# Minibinder design review: a Thermus RES domain-containing protein

The target is a RES domain-containing protein from Thermus.

Target sequence: MTCWTTWRKGFTSEEGKETALRAYRLVKGTYAQAAFTGRGAALRGGRWNPKGYPAVYASEHLALAVLEWLAYALELPSLEGYVYFRLQVPDDLIAEVEALPVDWRALPHPSSTQDVGRAFLEGKKALALIVPSVLVPEGWNLVLNPRHPAFPEVMVEGPFPLEPDPRLRALWQRTVG

Starting binder sequence: MTKREQYLEYFESGMKISGLDSADHLEDYLEEQLSPAEERVENDPEYAGITEEDLEELRAIAAALVEEFRAFEAREAQ

All structures and binding outcomes here are computed predictions, not measurements.

## Trial 1: E68W

Binder Glu68, in helix 3, rests against target Leu43 and forms a salt bridge with Lys51. The model says E68W weakens the interface. The variant cannot be placed reliably, so lost charge and added bulk are only possible causes.

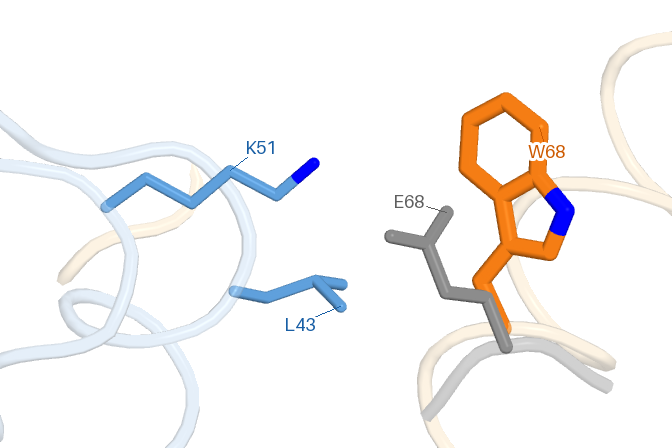
E68W beside target Leu43 and Lys51, with the old side chain gray, the new one orange and target residues blue. In every panel, a dashed line is a polar contact in that particular model; only those that persist from model to model count as bonds in the text.

## Trial 2: D21N and Q33L

Binder loop residue Asp21 pairs with target Arg25, while Gln33 in helix 2 hydrogen-bonds to the target backbone at Leu74 and Glu75. These changes leave predicted affinity about the same and are not kept. In a shifted pose, the Asn21 backbone bonds to target Arg39 and Leu33 meets target Trp69, perhaps offsetting the losses.

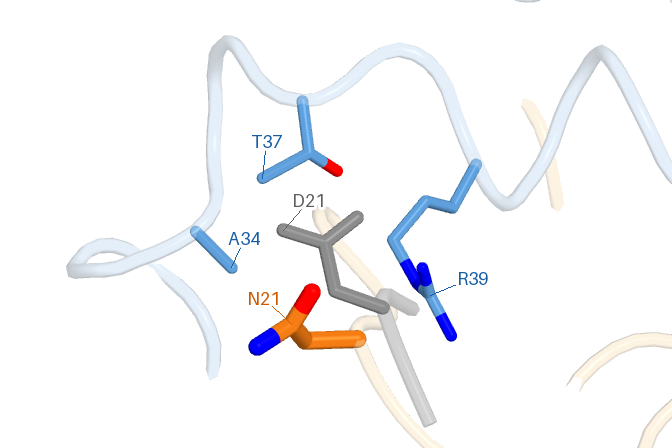
D21N near target Ala34, Thr37 and Arg39, with the old binder overlaid on the new pose.

## Trial 3: L26F, L65F and F72K

Binder Leu26 grazes target Leu43, Leu65 lies against target Arg44, and Phe72 covers target Arg39 and Ala42. Once these mutations are in, expected affinity is far lower. No dependable pose emerges to show which is responsible.

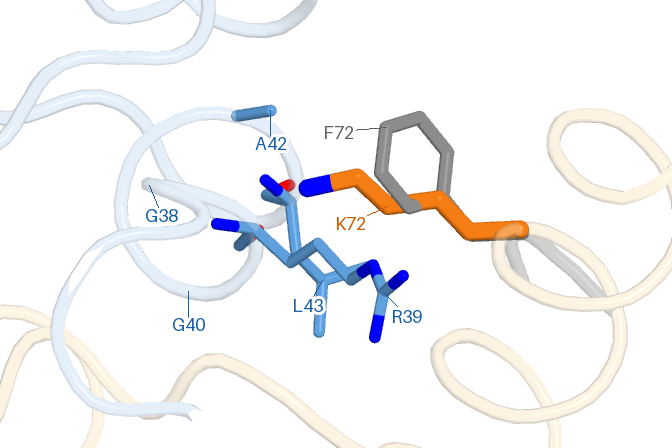
F72K overlaid on the earlier pose, near target Gly38, Arg39, Gly40, Ala42 and Leu43.

## Trial 4: Y7W, K16Y and A37L

In binder helix 1, Tyr7 contacts target Leu74 and Glu75, and Lys16 pairs with target Glu68. Ala37 in helix 2 skims target Glu75. The model says these mutations greatly strengthen the interface, and all three enter the parent sequence.

Trp7 lies against the same neighbours, Tyr16 only brushes target Tyr72, and Leu37 has no lasting contact. Elsewhere, binder Tyr10, Met15 and Ser18 gain contacts, so the benefit may come from better seating of helix 1, though no single mutation can be credited.

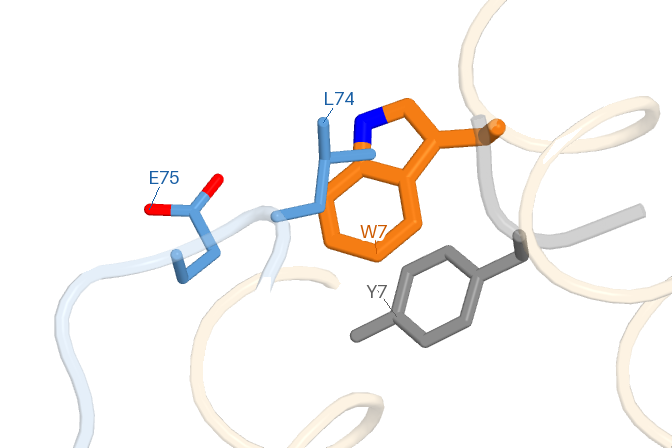
Y7W beside target Leu74 and Glu75.

## Trial 5: L20F and L65M

Binder loop residue Leu20 shares a backbone hydrogen bond with target Gly40, and Leu65 now just reaches target Arg44. Together the changes decrease predicted affinity. Phe20 keeps the bond and adds target Trp69, while Met65 settles against Arg44. These added contacts do not explain the decline.

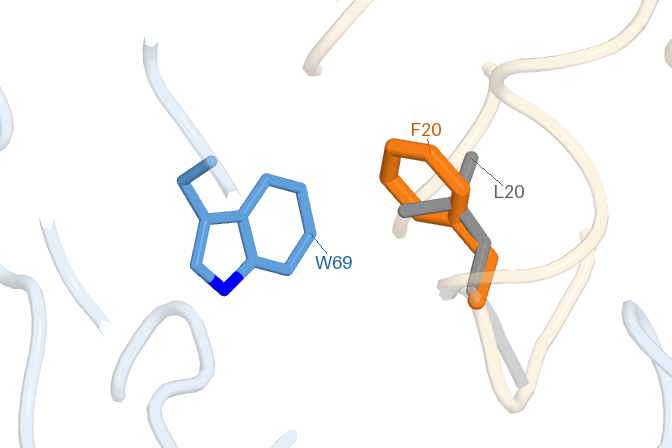
L20F beside target Trp69.

## Trial 6: E32D, E68M and E73G

Binder Glu32 and Glu68 form salt bridges with target Lys28 and Arg44 respectively, and Glu73 grazes target Arg39. With these mutations, expected affinity is much lower. Asp32 keeps its bridge, but Met68 cannot form one, and the pose moves. That lost pairing, or glycine loosening helix 3, could be the cause.

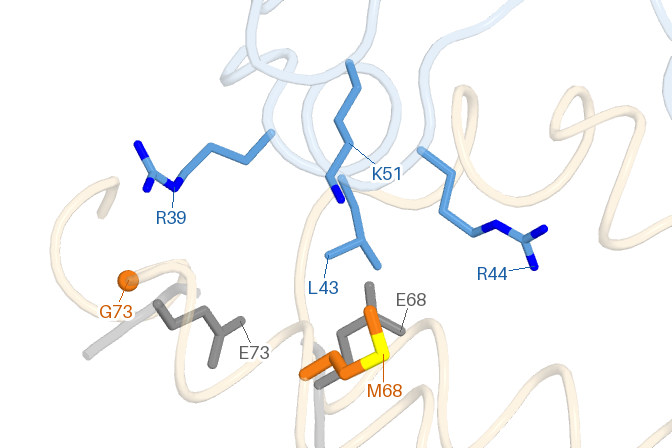
E68M and E73G near target Arg39, Leu43, Arg44 and Lys51.

## Trial 7: F72H

Binder Phe72 in helix 3 sits against target Arg39, Ala42 and Leu43. The model finds that F72H weakens the interface. The binder shifts and His72 retains only Leu43, suggesting that a smaller, more polar ring covers this patch poorly.

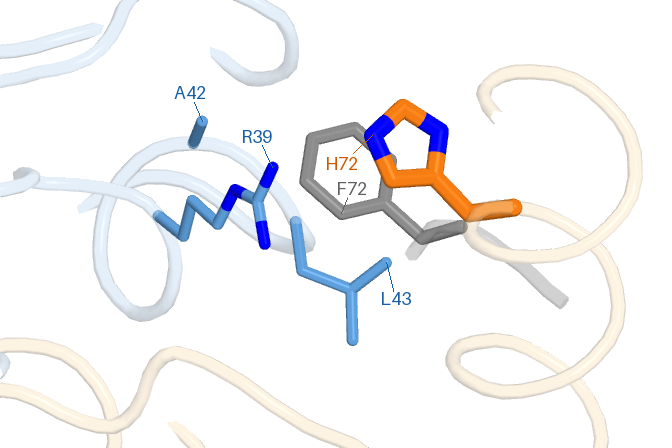
F72H beside target Arg39, Ala42 and Leu43.

## Trial 8: L20F and E39S

Binder Leu20 bonds through its backbone to target Gly40, while Glu39 in helix 2 has no stable partner on the target. The pair of changes reduces computed affinity. Phe20 again reaches target Trp69, but binder Glu32 loses its bridge to target Lys28. The mutation shared with trial 5 makes phenylalanine suspect, although neither trial isolates it.

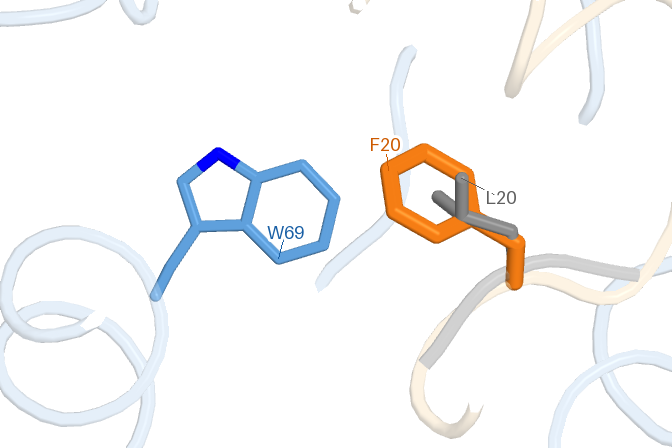
L20F next to target Trp69.

## Trial 9: Y16R, H25Y and E76N

Binder Tyr16 lightly touches target Tyr72, His25 rests on target Tyr31, and Glu76 lies along target Arg39. With all three replaced, predicted affinity is lower. In a shifted pose, Arg16 reaches target Ala41, Gly46 and Tyr57, Tyr25 stays on Tyr31, and Asn76 disengages. Contacts lost there and along helix 1 may outweigh the gains.

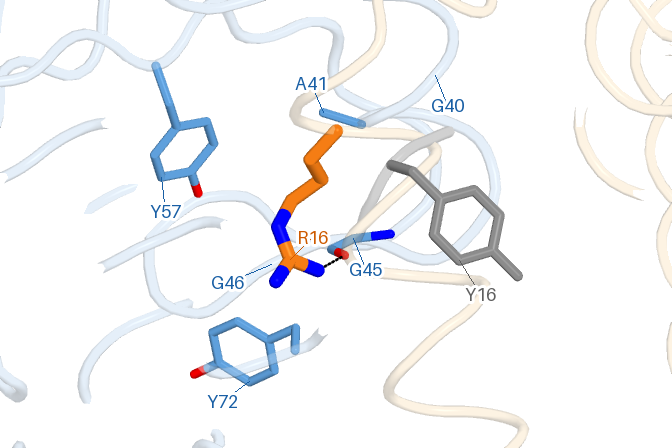
Y16R near target Ala41, Gly45, Gly46, Tyr57 and Tyr72, with the old binder overlaid on the new pose.

## Trial 10: E32D and L65D

Binder Glu32 pairs with target Lys28, and Leu65 skims target Arg44. The modelled interface is weaker with these mutations. Both aspartates form salt bridges with those partners, but binder Glu12 loses its backbone bond to Arg44. The new charge pair may simply displace an existing interaction.

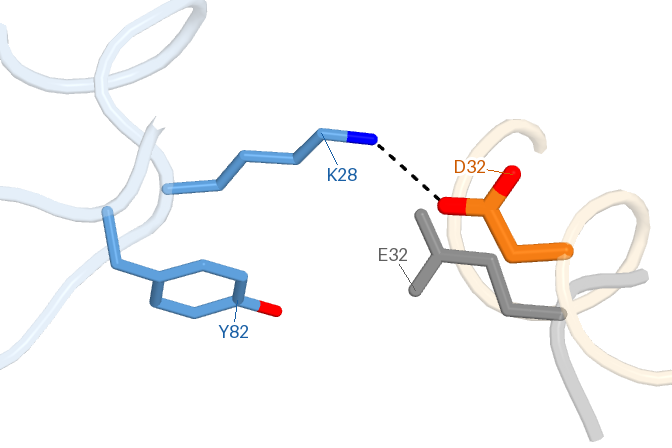
E32D beside target Lys28 and Tyr82.

## Trial 11: I17V, L65F and E76R

Binder Ile17 contacts target Gly40 and Arg44, Leu65 grazes that arginine, and Glu76 touches target Arg39. These changes sharply decrease predicted affinity. Val17 moves to target Glu68, Phe65 leans on Arg44, and Arg76 approaches target Arg147. Repulsion between the last two plausibly contributes, as may contacts lost by binder Ser18 and Asp21.

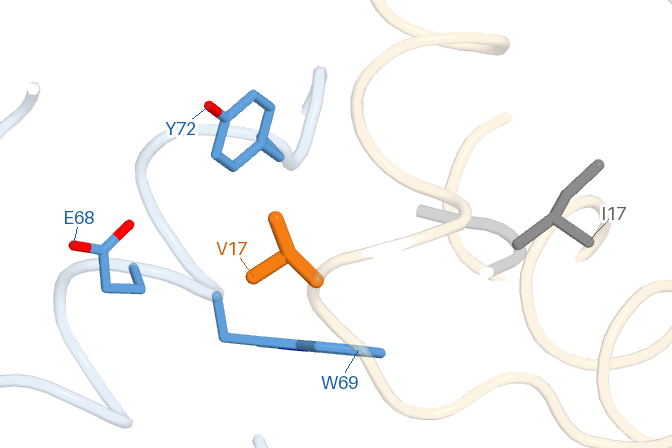
I17V near target Glu68, Trp69 and Tyr72, with the old binder overlaid on the new pose.

## Trial 12: L20V

Binder Leu20 holds target Gly40 backbone to backbone. Once L20V is in, expected affinity is essentially unchanged, and the parent sequence stays. The bond survives a shift in pose, consistent with an interaction that does not need the leucine side chain.

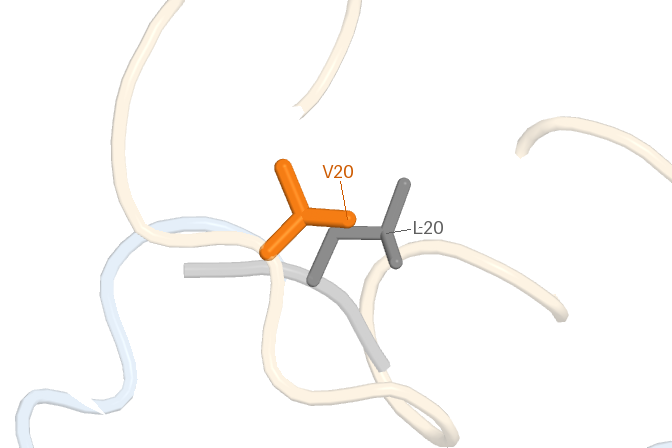
L20V, with no target residue near enough to draw.

## Trial 13: S18L and L20M

Binder Ser18 in helix 1 and Leu20 in the following loop make backbone bonds to target Ala41 and Gly40 respectively. The model says these mutations strengthen the interface, and both join the parent sequence.

The binder repositions, with Leu18 nestled among target Leu26, Trp69 and Tyr82 and Met20 scarcely touching Gly40. Burying leucine in this hydrophobic cluster is the likeliest benefit, although S18L is not tested alone.

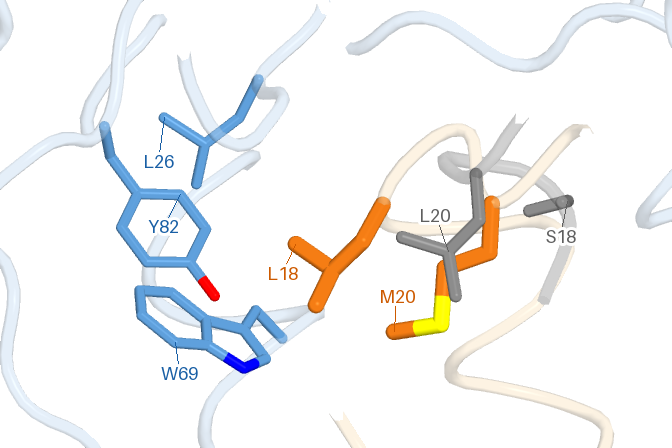
S18L and L20M near target Leu26, Trp69 and Tyr82, with the old binder overlaid on the new pose.

## Trial 14: E67A

Binder Glu67 in helix 3 has no persistent target contact. The E67A change increases predicted affinity and is carried forward. Ala67 has none either, but binder Arg40 gains target Val176 and binder Tyr47 bonds to target Glu75. The effect appears indirect, possibly reflecting alanine's preference for helices.

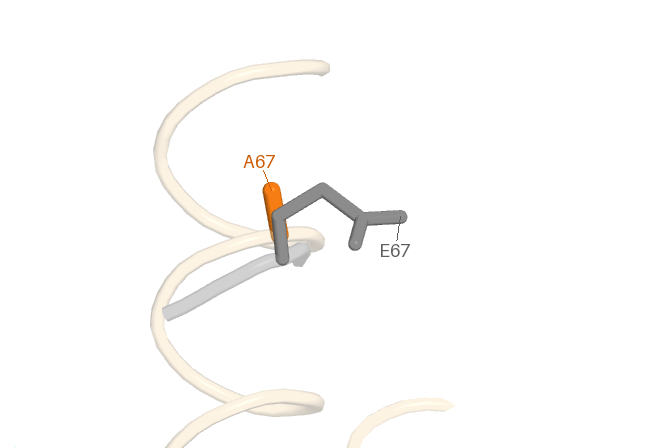
E67A, with no target residue close enough to show.

## Trial 15: F72I

Binder Phe72 now spans target Arg39 and Leu43. With F72I in place, computed affinity is lower. Like histidine, isoleucine keeps only Leu43. Hydrophobicity alone seems insufficient, and reaching the arginine probably takes the broad phenyl ring.

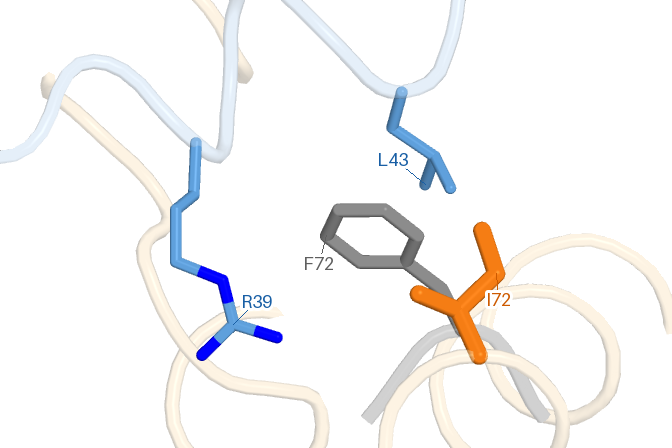
F72I beside target Arg39 and Leu43.

## Trial 16: L18P and M20F

Binder Leu18 occupies the target cluster of Leu26, Trp69 and Tyr82, and the Met20 backbone now bonds to target Gly40. According to the model, these mutations weaken the interface. Pro18 moves to target Ala41 and Tyr57 as the pose changes, while Phe20 touches Trp69. Leaving the cluster is probably costly, and proline may also distort helix 1.

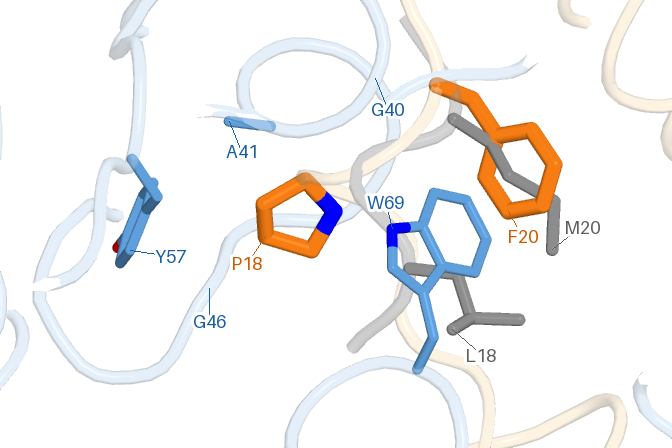
L18P and M20F near target Gly40, Ala41, Tyr57 and Trp69, with the old binder overlaid on the new pose.

## Trial 17: L37K

Binder Leu37 in helix 2 now rests against target Glu75. The L37K change greatly decreases predicted affinity. Despite its complementary charge, Lys37 finds no steady partner, and binder Met1 and Glu9 lose contacts with the target loop from Leu107 to His109. Leucine may help maintain the overall pose, since its local contact hardly explains so large a drop.

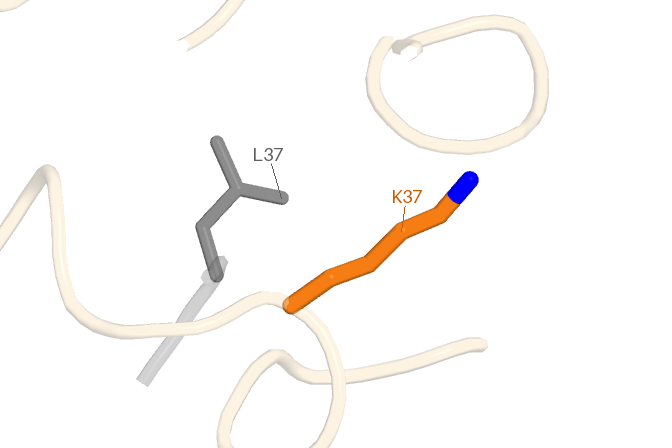
L37K, with the old binder overlaid on the new pose and no target residue near enough to draw.

## The resulting design

The best design is that of trial 14, carrying Y7W, K16Y, S18L, L20M, A37L and E67A. It is predicted to bind far better than the start, and its interface is modelled with confidence.

Final binder sequence: MTKREQWLEYFESGMYILGMDSADHLEDYLEEQLSPLEERVENDPEYAGITEEDLEELRAIAAALVAEFRAFEAREAQ

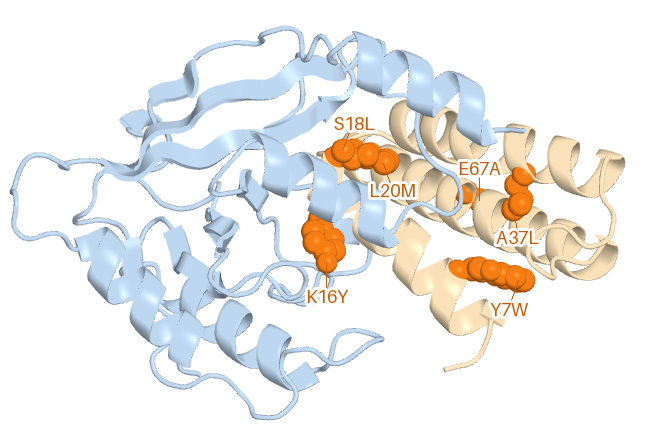
The final complex, with the target pale blue, the binder pale orange and mutated side chains as orange spheres.

## What this target wants from a binder

The predictions favor a hydrophobic face on binder helix 1: Leu18 against target Leu26, Trp69 and Tyr82, Tyr10 and Ile17 around target Tyr72, and Tyr16 against target Tyr57. Single mutations give the clearest evidence elsewhere, favoring leucine over lysine at binder position 37, and phenylalanine over histidine or isoleucine at 72, across target Arg39 and Leu43.

Around this packing, the favored design keeps binder Glu32, Glu68 and Glu76 opposite target Lys28, Arg44 and Arg39 respectively, though only Glu68 is tested alone. Binder Asp21 and the backbone at position 20 hold the target segment around Gly40.

The predictions argue against removing the helix 3 charges at 68 and 76. On evidence from combined mutations only, they also discourage phenylalanine at binder position 20 and replacing Leu65, even where the substitution adds a contact.